Mutations in a minibinder against a bacterial diphosphokinase

The target was bacterial 2-amino-4-hydroxy-6-hydroxymethyldihydropteridine diphosphokinase.

Target sequence: MKSSAIARMIEHAYIGFGTNLGDRWENYNKAVDLLTRQFALLRIARVVESKPVDGVAGGNFLNTVFECRRIENCFMFLRQLQAIELSVGGTTDKHGNARTCDLDILLWGNEIIDTPDLHVPHPRMHLRDFYLIPLCELIPDSVHPVSGKTFKQLLDEIRLISVIGPATQ

Starting binder sequence: MEVKIFFRNGLLFVTIIQNGRYIEHPVRPDTDLEDLDERLSGFDPDMNVNIRLENPERPEPYSREFLDRLSDYIRDYLEGRLR

Here is the predicted structure of the unmutated complex.
Amino acid sequence: MKSSAIARMIEHAYIGFGTNLGDRWENYNKAVDLLTRQFALLRIARVVESKPVDGVAGGNFLNTVFECRRIENCFMFLRQLQAIELSVGGTTDKHGNARTCDLDILLWGNEIIDTPDLHVPHPRMHLRDFYLIPLCELIPDSVHPVSGKTFKQLLDEIRLISVIGPATQ
Amino acid sequence: MEVKIFFRNGLLFVTIIQNGRYIEHPVRPDTDLEDLDERLSGFDPDMNVNIRLENPERPEPYSREFLDRLSDYIRDYLEGRLR
Repeated sequence: MKSSAIARMIEHAYIGFGTNLGDRWENYNKAVDLLTRQFALLRIARVVESKPVDGVAGGNFLNTVFECRRIENCFMFLRQLQAIELSVGGTTDKHGNARTCDLDILLWGNEIIDTPDLHVPHPRMHLRDFYLIPLCELIPDSVHPVSGKTFKQLLDEIRLISVIGPATQ
Repeated sequence: MEVKIFFRNGLLFVTIIQNGRYIEHPVRPDTDLEDLDERLSGFDPDMNVNIRLENPERPEPYSREFLDRLSDYIRDYLEGRLR
């Protein structure tokens, strides 16, 4: 049915968030404030806590997904997200892997972008339960533009579990 | 259905909890209330909407009138009167 297929189309941008350095909830709050001031931030999925992936130093992450209305240009959006990361972090991390604020573009509507500077959908989102779990709070039945699977199906295929549960303060 | 309205770091949030779903909606002080329709449309209508304001200390950009209109609008929408 045409309306059923249209209802599963992805309209918005989806941003993966992560923080595991400093005051994690303060970093989250700063990121939300900046995103809300610069974009039409529509929904925020429940924040989860996750173990760091292989090679990442520091403690557990707070992770979520933000839903934002798209702007005209995904590359401009990327540049603005990078500026937000710097504003929350305040410095470059000279000691490696810990993240004050990590903002990854997961999805840009149904677009597939594959350039040296930008890959959308995010090339590893289908392997990351810390993105798929919050994403499935928002659009579980939407279809990944490359794989053709729903995000719920991709979550069911996850083998490496890093999410511990909902984050608590 | 439960609706929590609260302030965190000077920003207003509306959290809606229905059937185990938990979605948080940031709301700016200049928000046109009809712009919430898209964000609210994902919830089933419920005649038993419980709205709670959990932080009564209101930051300056949000007027009492705005909070009252917001609460009324959310209740009317989620109870099915605005759809």

All structures and mutational effects described here were inferred from computer predictions, not measured.

1. The first variant combined Phe13Leu, Glu38Ala and Arg39Asn. In the binder's second strand, Phe13 had packed against target Val32. In its first helix, Glu38 had hydrogen-bonded to target His12 and formed a salt bridge with target Arg69, while Arg39 lay against target Leu42. Predicted binding was looser than for the starting design, which remained the working design. No reliable binding arrangement emerged, possibly because all three contacting side chains had been shortened.

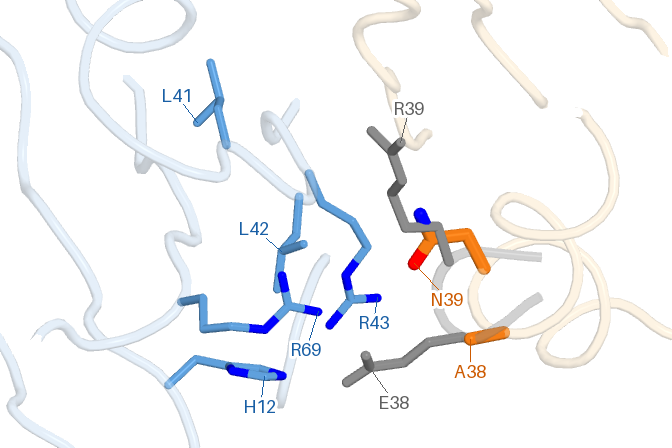
Arg39Asn and Glu38Ala are shown near target His12, Leu42 and Arg69, with old side chains gray, new ones orange and target residues blue. Throughout, dashed lines are the polar contacts of just the one model drawn; the text follows the consensus of the predictions, so the two can differ.

2. Glu24Arg and Pro26Ala, in the third strand, accompanied Glu38Leu. Glu24 had hydrogen-bonded to target Tyr28 and paired backbone to backbone with target Ile44, Pro26 had rested on target Leu41 and Ile44, and Glu38 had engaged target His12 and Arg69. Binding after these mutations was predicted to be weaker. The binder's placement became uncertain, and losing either the proline ring or an acidic group could have contributed.

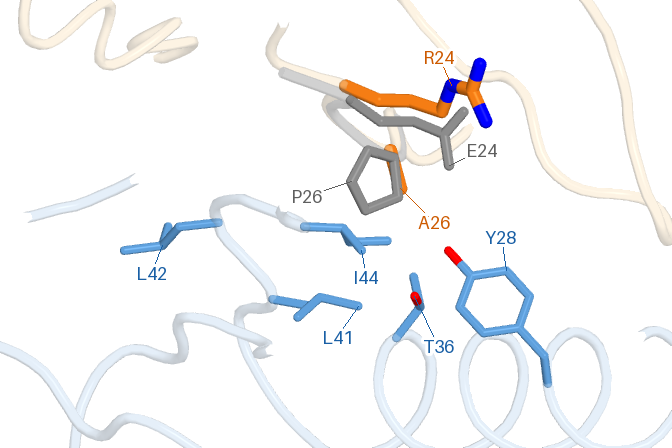
Glu24Arg and Pro26Ala are overlaid on the earlier complex, near target Tyr28, Leu41 and Ile44.

3. Tyr22Gln changed a third-strand residue that packed against target Arg46, and Ser41Gly a first-helix residue with no steady target contact. Bearing these mutations, the binder was predicted to bind more strongly, and it became the working design. Gln22 still lay against target Arg46, and binder Arg28 gained a hydrogen bond to the backbone of target Thr36. An aromatic ring thus seemed unnecessary at position 22, although neither mutation could be credited alone.

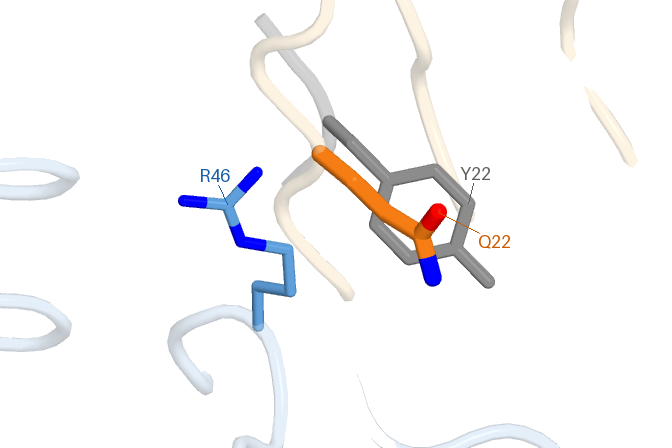
Tyr22Gln is shown beside target Arg46.

4. Glu38Leu was paired with Arg39Phe. Glu38 had hydrogen-bonded to target His12 while lying near the like-charged target Glu11. Arg39 had packed against target Leu42 and Arg43 and hydrogen-bonded to the former's backbone. The modelled binding was far looser than that of the working design, which was retained. The variant found no dependable position on the target, perhaps because neither hydrophobic side chain could supply the original hydrogen bonds.

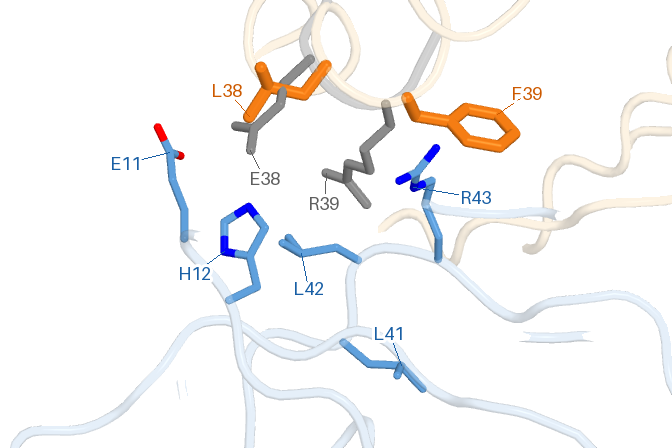
Arg39Phe and Glu38Leu are overlaid on the earlier complex, near target Glu11, His12, Leu42 and Arg43.

5. His25Leu, in the third strand, came with the loop mutations Asp44Glu and Pro56Gln. Only His25 had made steady contact, packing against target Arg43. Binding was predicted to be much stronger, and all three mutations entered the working design. Leu25 only grazed target Leu42 and Arg43, and the loop residues still made no steady contact. Binder Ile23 now reached target Glu137, and binder Pro26 target Thr36, while the hydrogen bonds from binder Glu24 to target Tyr28 and binder Glu38 to target His12 disappeared. The strand may have settled differently, but the contacts did not explain so large a gain.

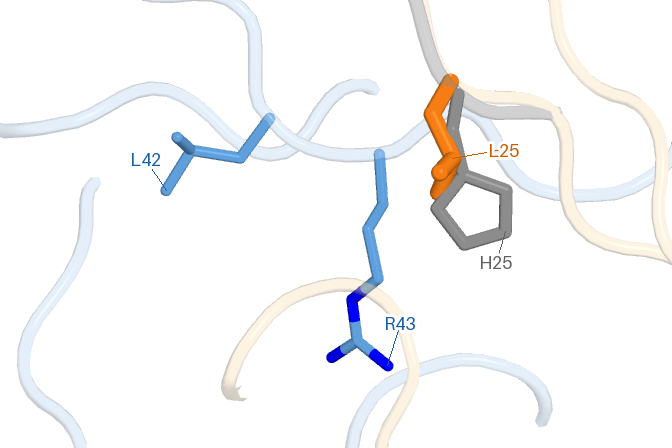
His25Leu is shown beside target Leu42 and Arg43.

6. Ile23Val, Glu24Phe and Glu38Lys were introduced together. Ile23 had packed against target Arg43 and Glu137, Glu24 had paired with the backbone of target Ile44, and Glu38 had formed a salt bridge with target Arg69. The resulting binder was predicted to bind far less strongly and was set aside. Phe24 kept the backbone pairing, but Val23 packed on target Leu138 instead, and Lys38 merely brushed target Glu11. Binder Gln22 lost its packing on target Arg46, and binder Pro26 and Arg28 their contacts with target Thr36. Both the broken salt bridge and the reduced strand packing were plausible causes.

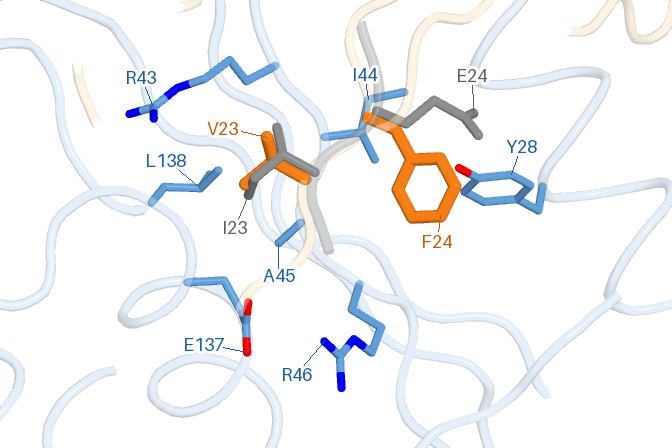
Glu24Phe and Ile23Val are shown with target Arg43, Ile44, Glu137 and Leu138.

7. Ile16Val altered a second-strand residue without steady target contact, and Gln22Arg one that packed against target Arg46 and paired with its backbone. Binding was expected to be far looser than for the working design, which stood. Val16 made no steady contact either. Arg22 still touched target Arg46 but lost the backbone bond and brought two positive charges together. That repulsion probably outweighed a restored hydrogen bond from binder Glu38 to target His12, although an effect of Val16 on the fold could not be excluded.

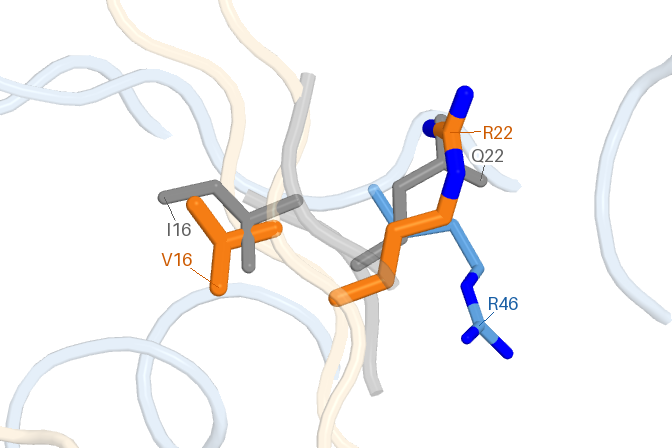
Gln22Arg and Ile16Val are shown with target Arg46.

8. Arg8Glu was combined with Arg28Tyr. Binder Arg8, in the first strand, had packed against target Asn29, and the loop residue Arg28 had hydrogen-bonded to the backbone of target Thr36. Binding after these mutations was predicted to be much weaker, and neither was kept. The complex was poorly defined. Both arginines had met the same target helix, which their long, flexible side chains may have suited better.

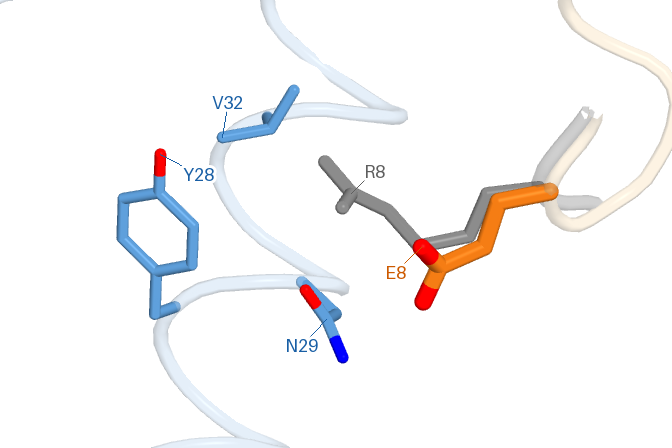
Arg8Glu is overlaid on the earlier complex, near target Tyr28, Asn29 and Val32.

9. The next variant carried Phe13Met, Leu25Tyr and Glu38Val. Phe13 had rested on target Val32, Leu25 had grazed target Leu42 and Arg43, and Glu38 had paired with target Arg69. With these mutations the binder was predicted to bind far less strongly, so the working design was unchanged. No convincing complex formed. Valine could not make the salt bridge, though losing the ring at position 13 or adding one at 25 might also have mattered.

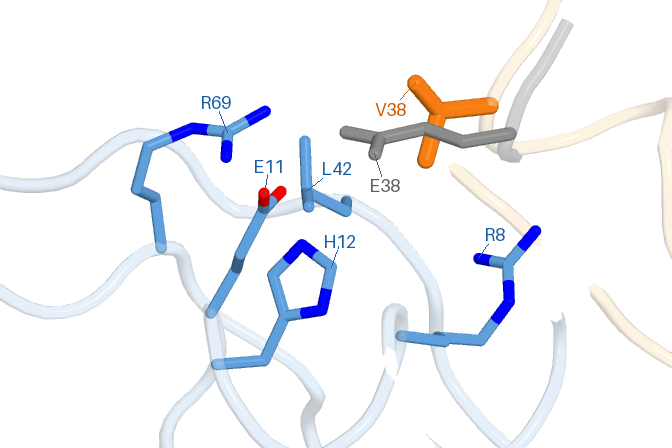
Glu38Val is shown near target Glu11, His12, Leu42 and Arg69.

10. Leu11Gln and Arg28Lys changed two binder residues that met target Thr36, the former by packing from the second strand and the latter by hydrogen bonding to its backbone. Predicted binding was looser than for the working design, and the pair was dropped. Gln11 kept the packing and hydrogen-bonded to the side chain and backbone of target Asp33, while the backbone of binder Glu38 bonded to target Arg8. Lys28 only skimmed target Thr36 and Phe39. The new bonds may have brought little benefit, since polar groups must give up bonds to water to form them.

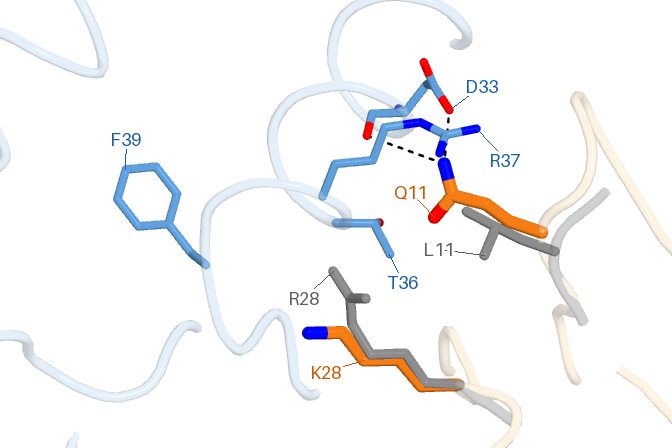
Leu11Gln and Arg28Lys are shown with target Asp33, Thr36 and Phe39.

11. Glu24Arg came with the reversion Glu44Asp and the second-helix mutation Asp68Arg. Only Glu24 had steadily touched the target, pairing with the backbone of its Ile44. Computed binding was weaker, and the variant was not pursued. Arg24 kept that pairing and also packed on target Ile44, binder Glu38 regained its bond to target His12, and the other two positions stayed out of steady contact. These contacts did not account for the decline, though the binder's more positive charge may have suited this arginine-rich surface poorly.

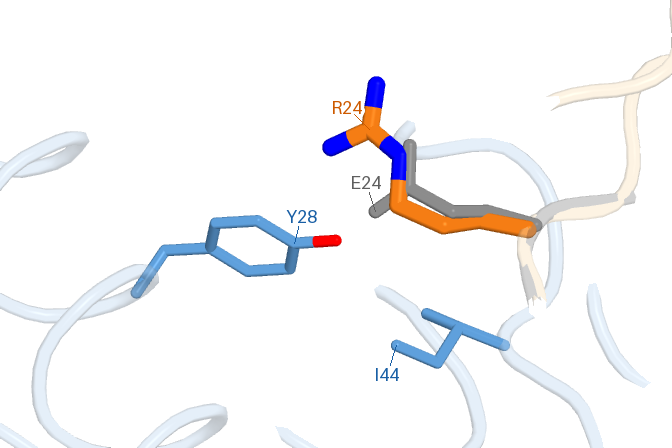
Glu24Arg is shown beside target Tyr28 and Ile44.

12. Leu25Asp, Glu38Gln and Arg39Lys were tested together. Leu25 had lightly touched target Leu42 and Arg43, Glu38 had paired with target Arg69, and Arg39 had packed on target Leu42 and bonded to its backbone. Bearing these mutations, the binder was predicted to bind far less strongly and was discarded. Its position could not be established. Glutamine preserved the shape of glutamate without its charge, and aspartate put a charge near a target leucine, so either might have been costly.

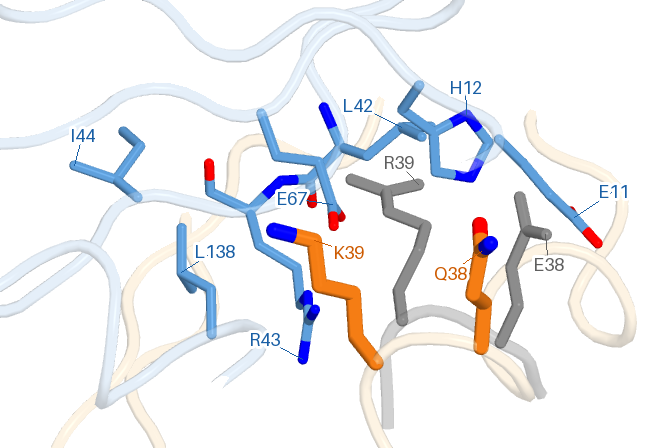
Arg39Lys and Glu38Gln are overlaid on the earlier complex, near target His12, Leu42 and Arg43.

13. Glu24Pro, Arg28His and Glu38Lys replaced residues that had bonded, respectively, to the target's Ile44 backbone, Thr36 backbone and Arg69 side chain. The modelled binding was far looser than that of the working design, which was kept. No trustworthy arrangement was found. Proline lacks the backbone amide hydrogen used in strand pairing, which may have compounded the charge reversal at position 38.

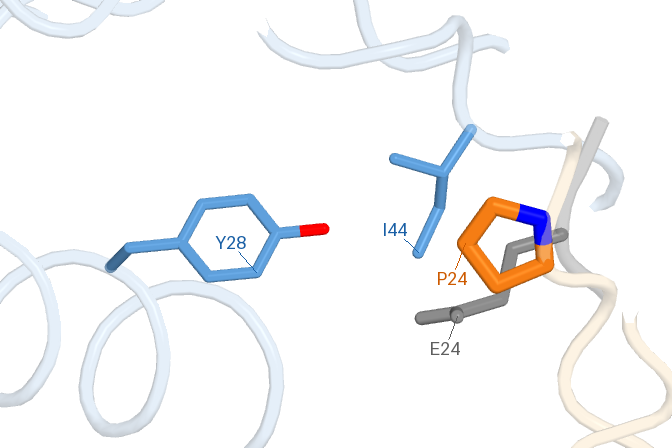
Glu24Pro is overlaid on the earlier complex, near target Tyr28 and Ile44.

14. Arg8Met was paired with Pro26Asp. Binder Arg8 had lain against target Asn29, and Pro26 against target Thr36, Leu41 and Ile44. Binding after these mutations was predicted to be much weaker, and both were rejected. The binder had no well-defined placement. A carboxylate probably fitted poorly in the largely nonpolar patch around the proline, although the lost arginine could have shared responsibility.

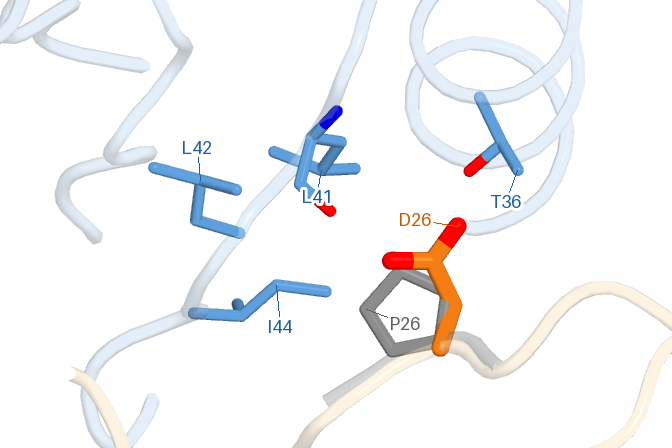
Pro26Asp is overlaid on the earlier complex, near target Thr36, Leu41 and Ile44.

15. Gln22Trp and Leu25Phe accompanied Arg64Pro in the second helix. Gln22 had packed and paired with target Arg46, Leu25 had grazed target Leu42 and Arg43, and Arg64 had made no steady contact. This binder was predicted to bind less strongly and was not adopted. Trp22 kept the packing but lost the backbone bond, Phe25 made only the same light contacts, and Pro64 made no steady ones. Binder Arg28 exchanged its hydrogen bond to target Thr36 for packing, and binder Glu38 shifted from target Glu11 toward Leu42. The larger rings apparently added little and may have disturbed strand pairing.

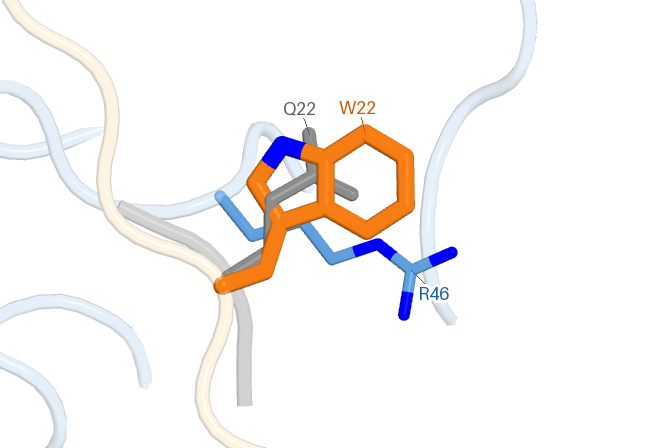
Gln22Trp is shown beside target Arg46.

16. Arg8Phe, Gly20Ser and Pro26Glu were combined. Binder Arg8 had packed on target Asn29, the backbone of the loop residue Gly20 had bonded to target Arg46, and Pro26 had contacted target Thr36, Leu41 and Ile44. Binding was expected to be far looser than for the working design, which remained in place. The docking was unresolved. An acid at position 26 was again a likely liability, but it was not separated from the other mutations.

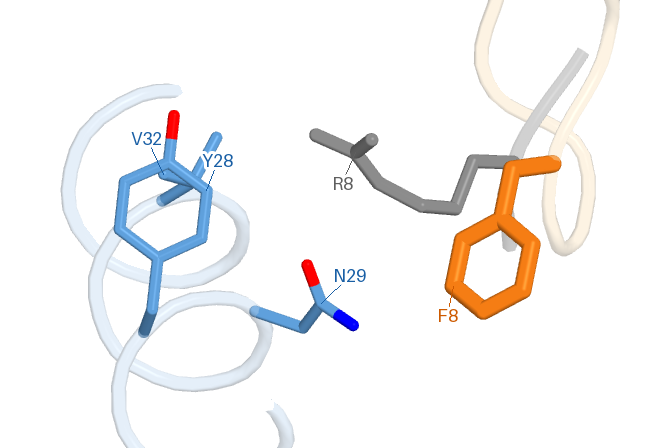
Arg8Phe is overlaid on the earlier complex, near target Tyr28, Asn29 and Val32.

17. Asp35Glu and Arg39Met, both in the first helix, came with Arg64Pro. Only Arg39 had made steady contact, packing on target Leu42 and bonding to its backbone. Binding after these mutations was predicted to be much stronger, and all three were carried forward. Met39 kept the packing without the hydrogen bond, Glu35 lightly touched target Ala40, Leu41, Leu42 and Arg69, and Pro64 had no steady contact. Binder Arg21 replaced Ile23 against target Glu137, the backbone of binder Glu38 bonded to target Arg8, and binder Arg28 traded its bond to target Thr36 for packing. Methionine may have preserved the useful nonpolar part of arginine while removing a positive charge near target Arg43, though no mutation was isolated.

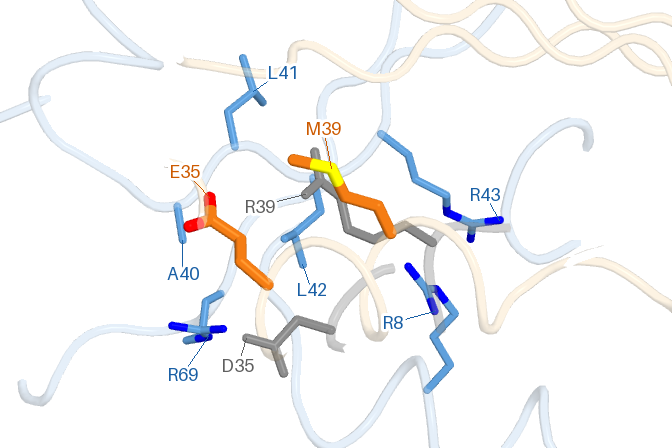
Arg39Met and Asp35Glu are shown with target Leu41, Leu42, Arg43 and Arg69.

Variant 17 was the best design overall, with a confidently modelled interface and far stronger predicted binding than the starting binder. It carried Tyr22Gln, His25Leu, Asp35Glu, Arg39Met, Ser41Gly, Asp44Glu, Pro56Gln and Arg64Pro.

Final binder sequence: MEVKIFFRNGLLFVTIIQNGRQIELPVRPDTDLEELDEMLGGFEPDMNVNIRLENQERPEPYSPEFLDRLSDYIRDYLEGRLR

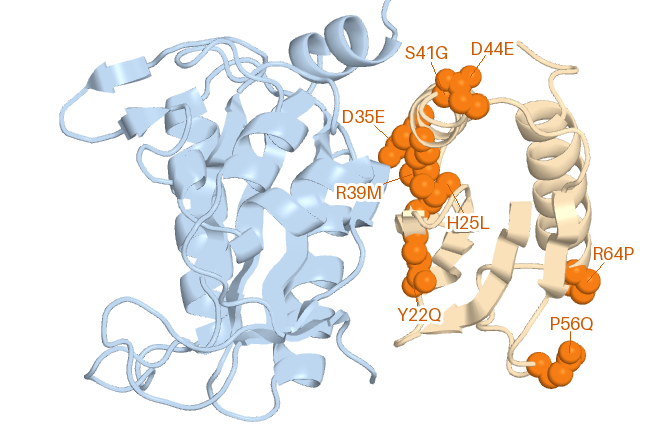
The final complex is shown with the target pale blue, the binder pale orange and the side chains that differ from the start as orange spheres.

The predictions favor a binder whose third strand pairs with the target backbone, through binder Gln22 to target Arg46 and binder Glu24 to target Ile44. Along that strand they favor a neutral polar residue at 22, aliphatic side chains at 23 and 25 against target Arg43, and proline at 26 against target Thr36, Leu41 and Ile44. Binder Arg8, Leu11, Phe13 and Arg28 cover the target helix bearing Asn29, Val32 and Thr36, with arginines flanking the two hydrophobic residues. In the binder's first helix, the preference is for glutamate at 38, facing target His12 and Arg69, and a flexible nonpolar residue at 39 against target Leu42.

The predictions disfavor positive charge at binder positions 22 and 24, proline at 24, aromatic rings or aspartate at 25, and acids at 26. Every variant that replaced binder Arg8, Phe13, Pro26, Arg28 or Glu38 had weaker predicted binding. Because mutations always came in groups, these preferences remain inferences, and they argue for preserving those residues while limiting positive charge near the target's arginines.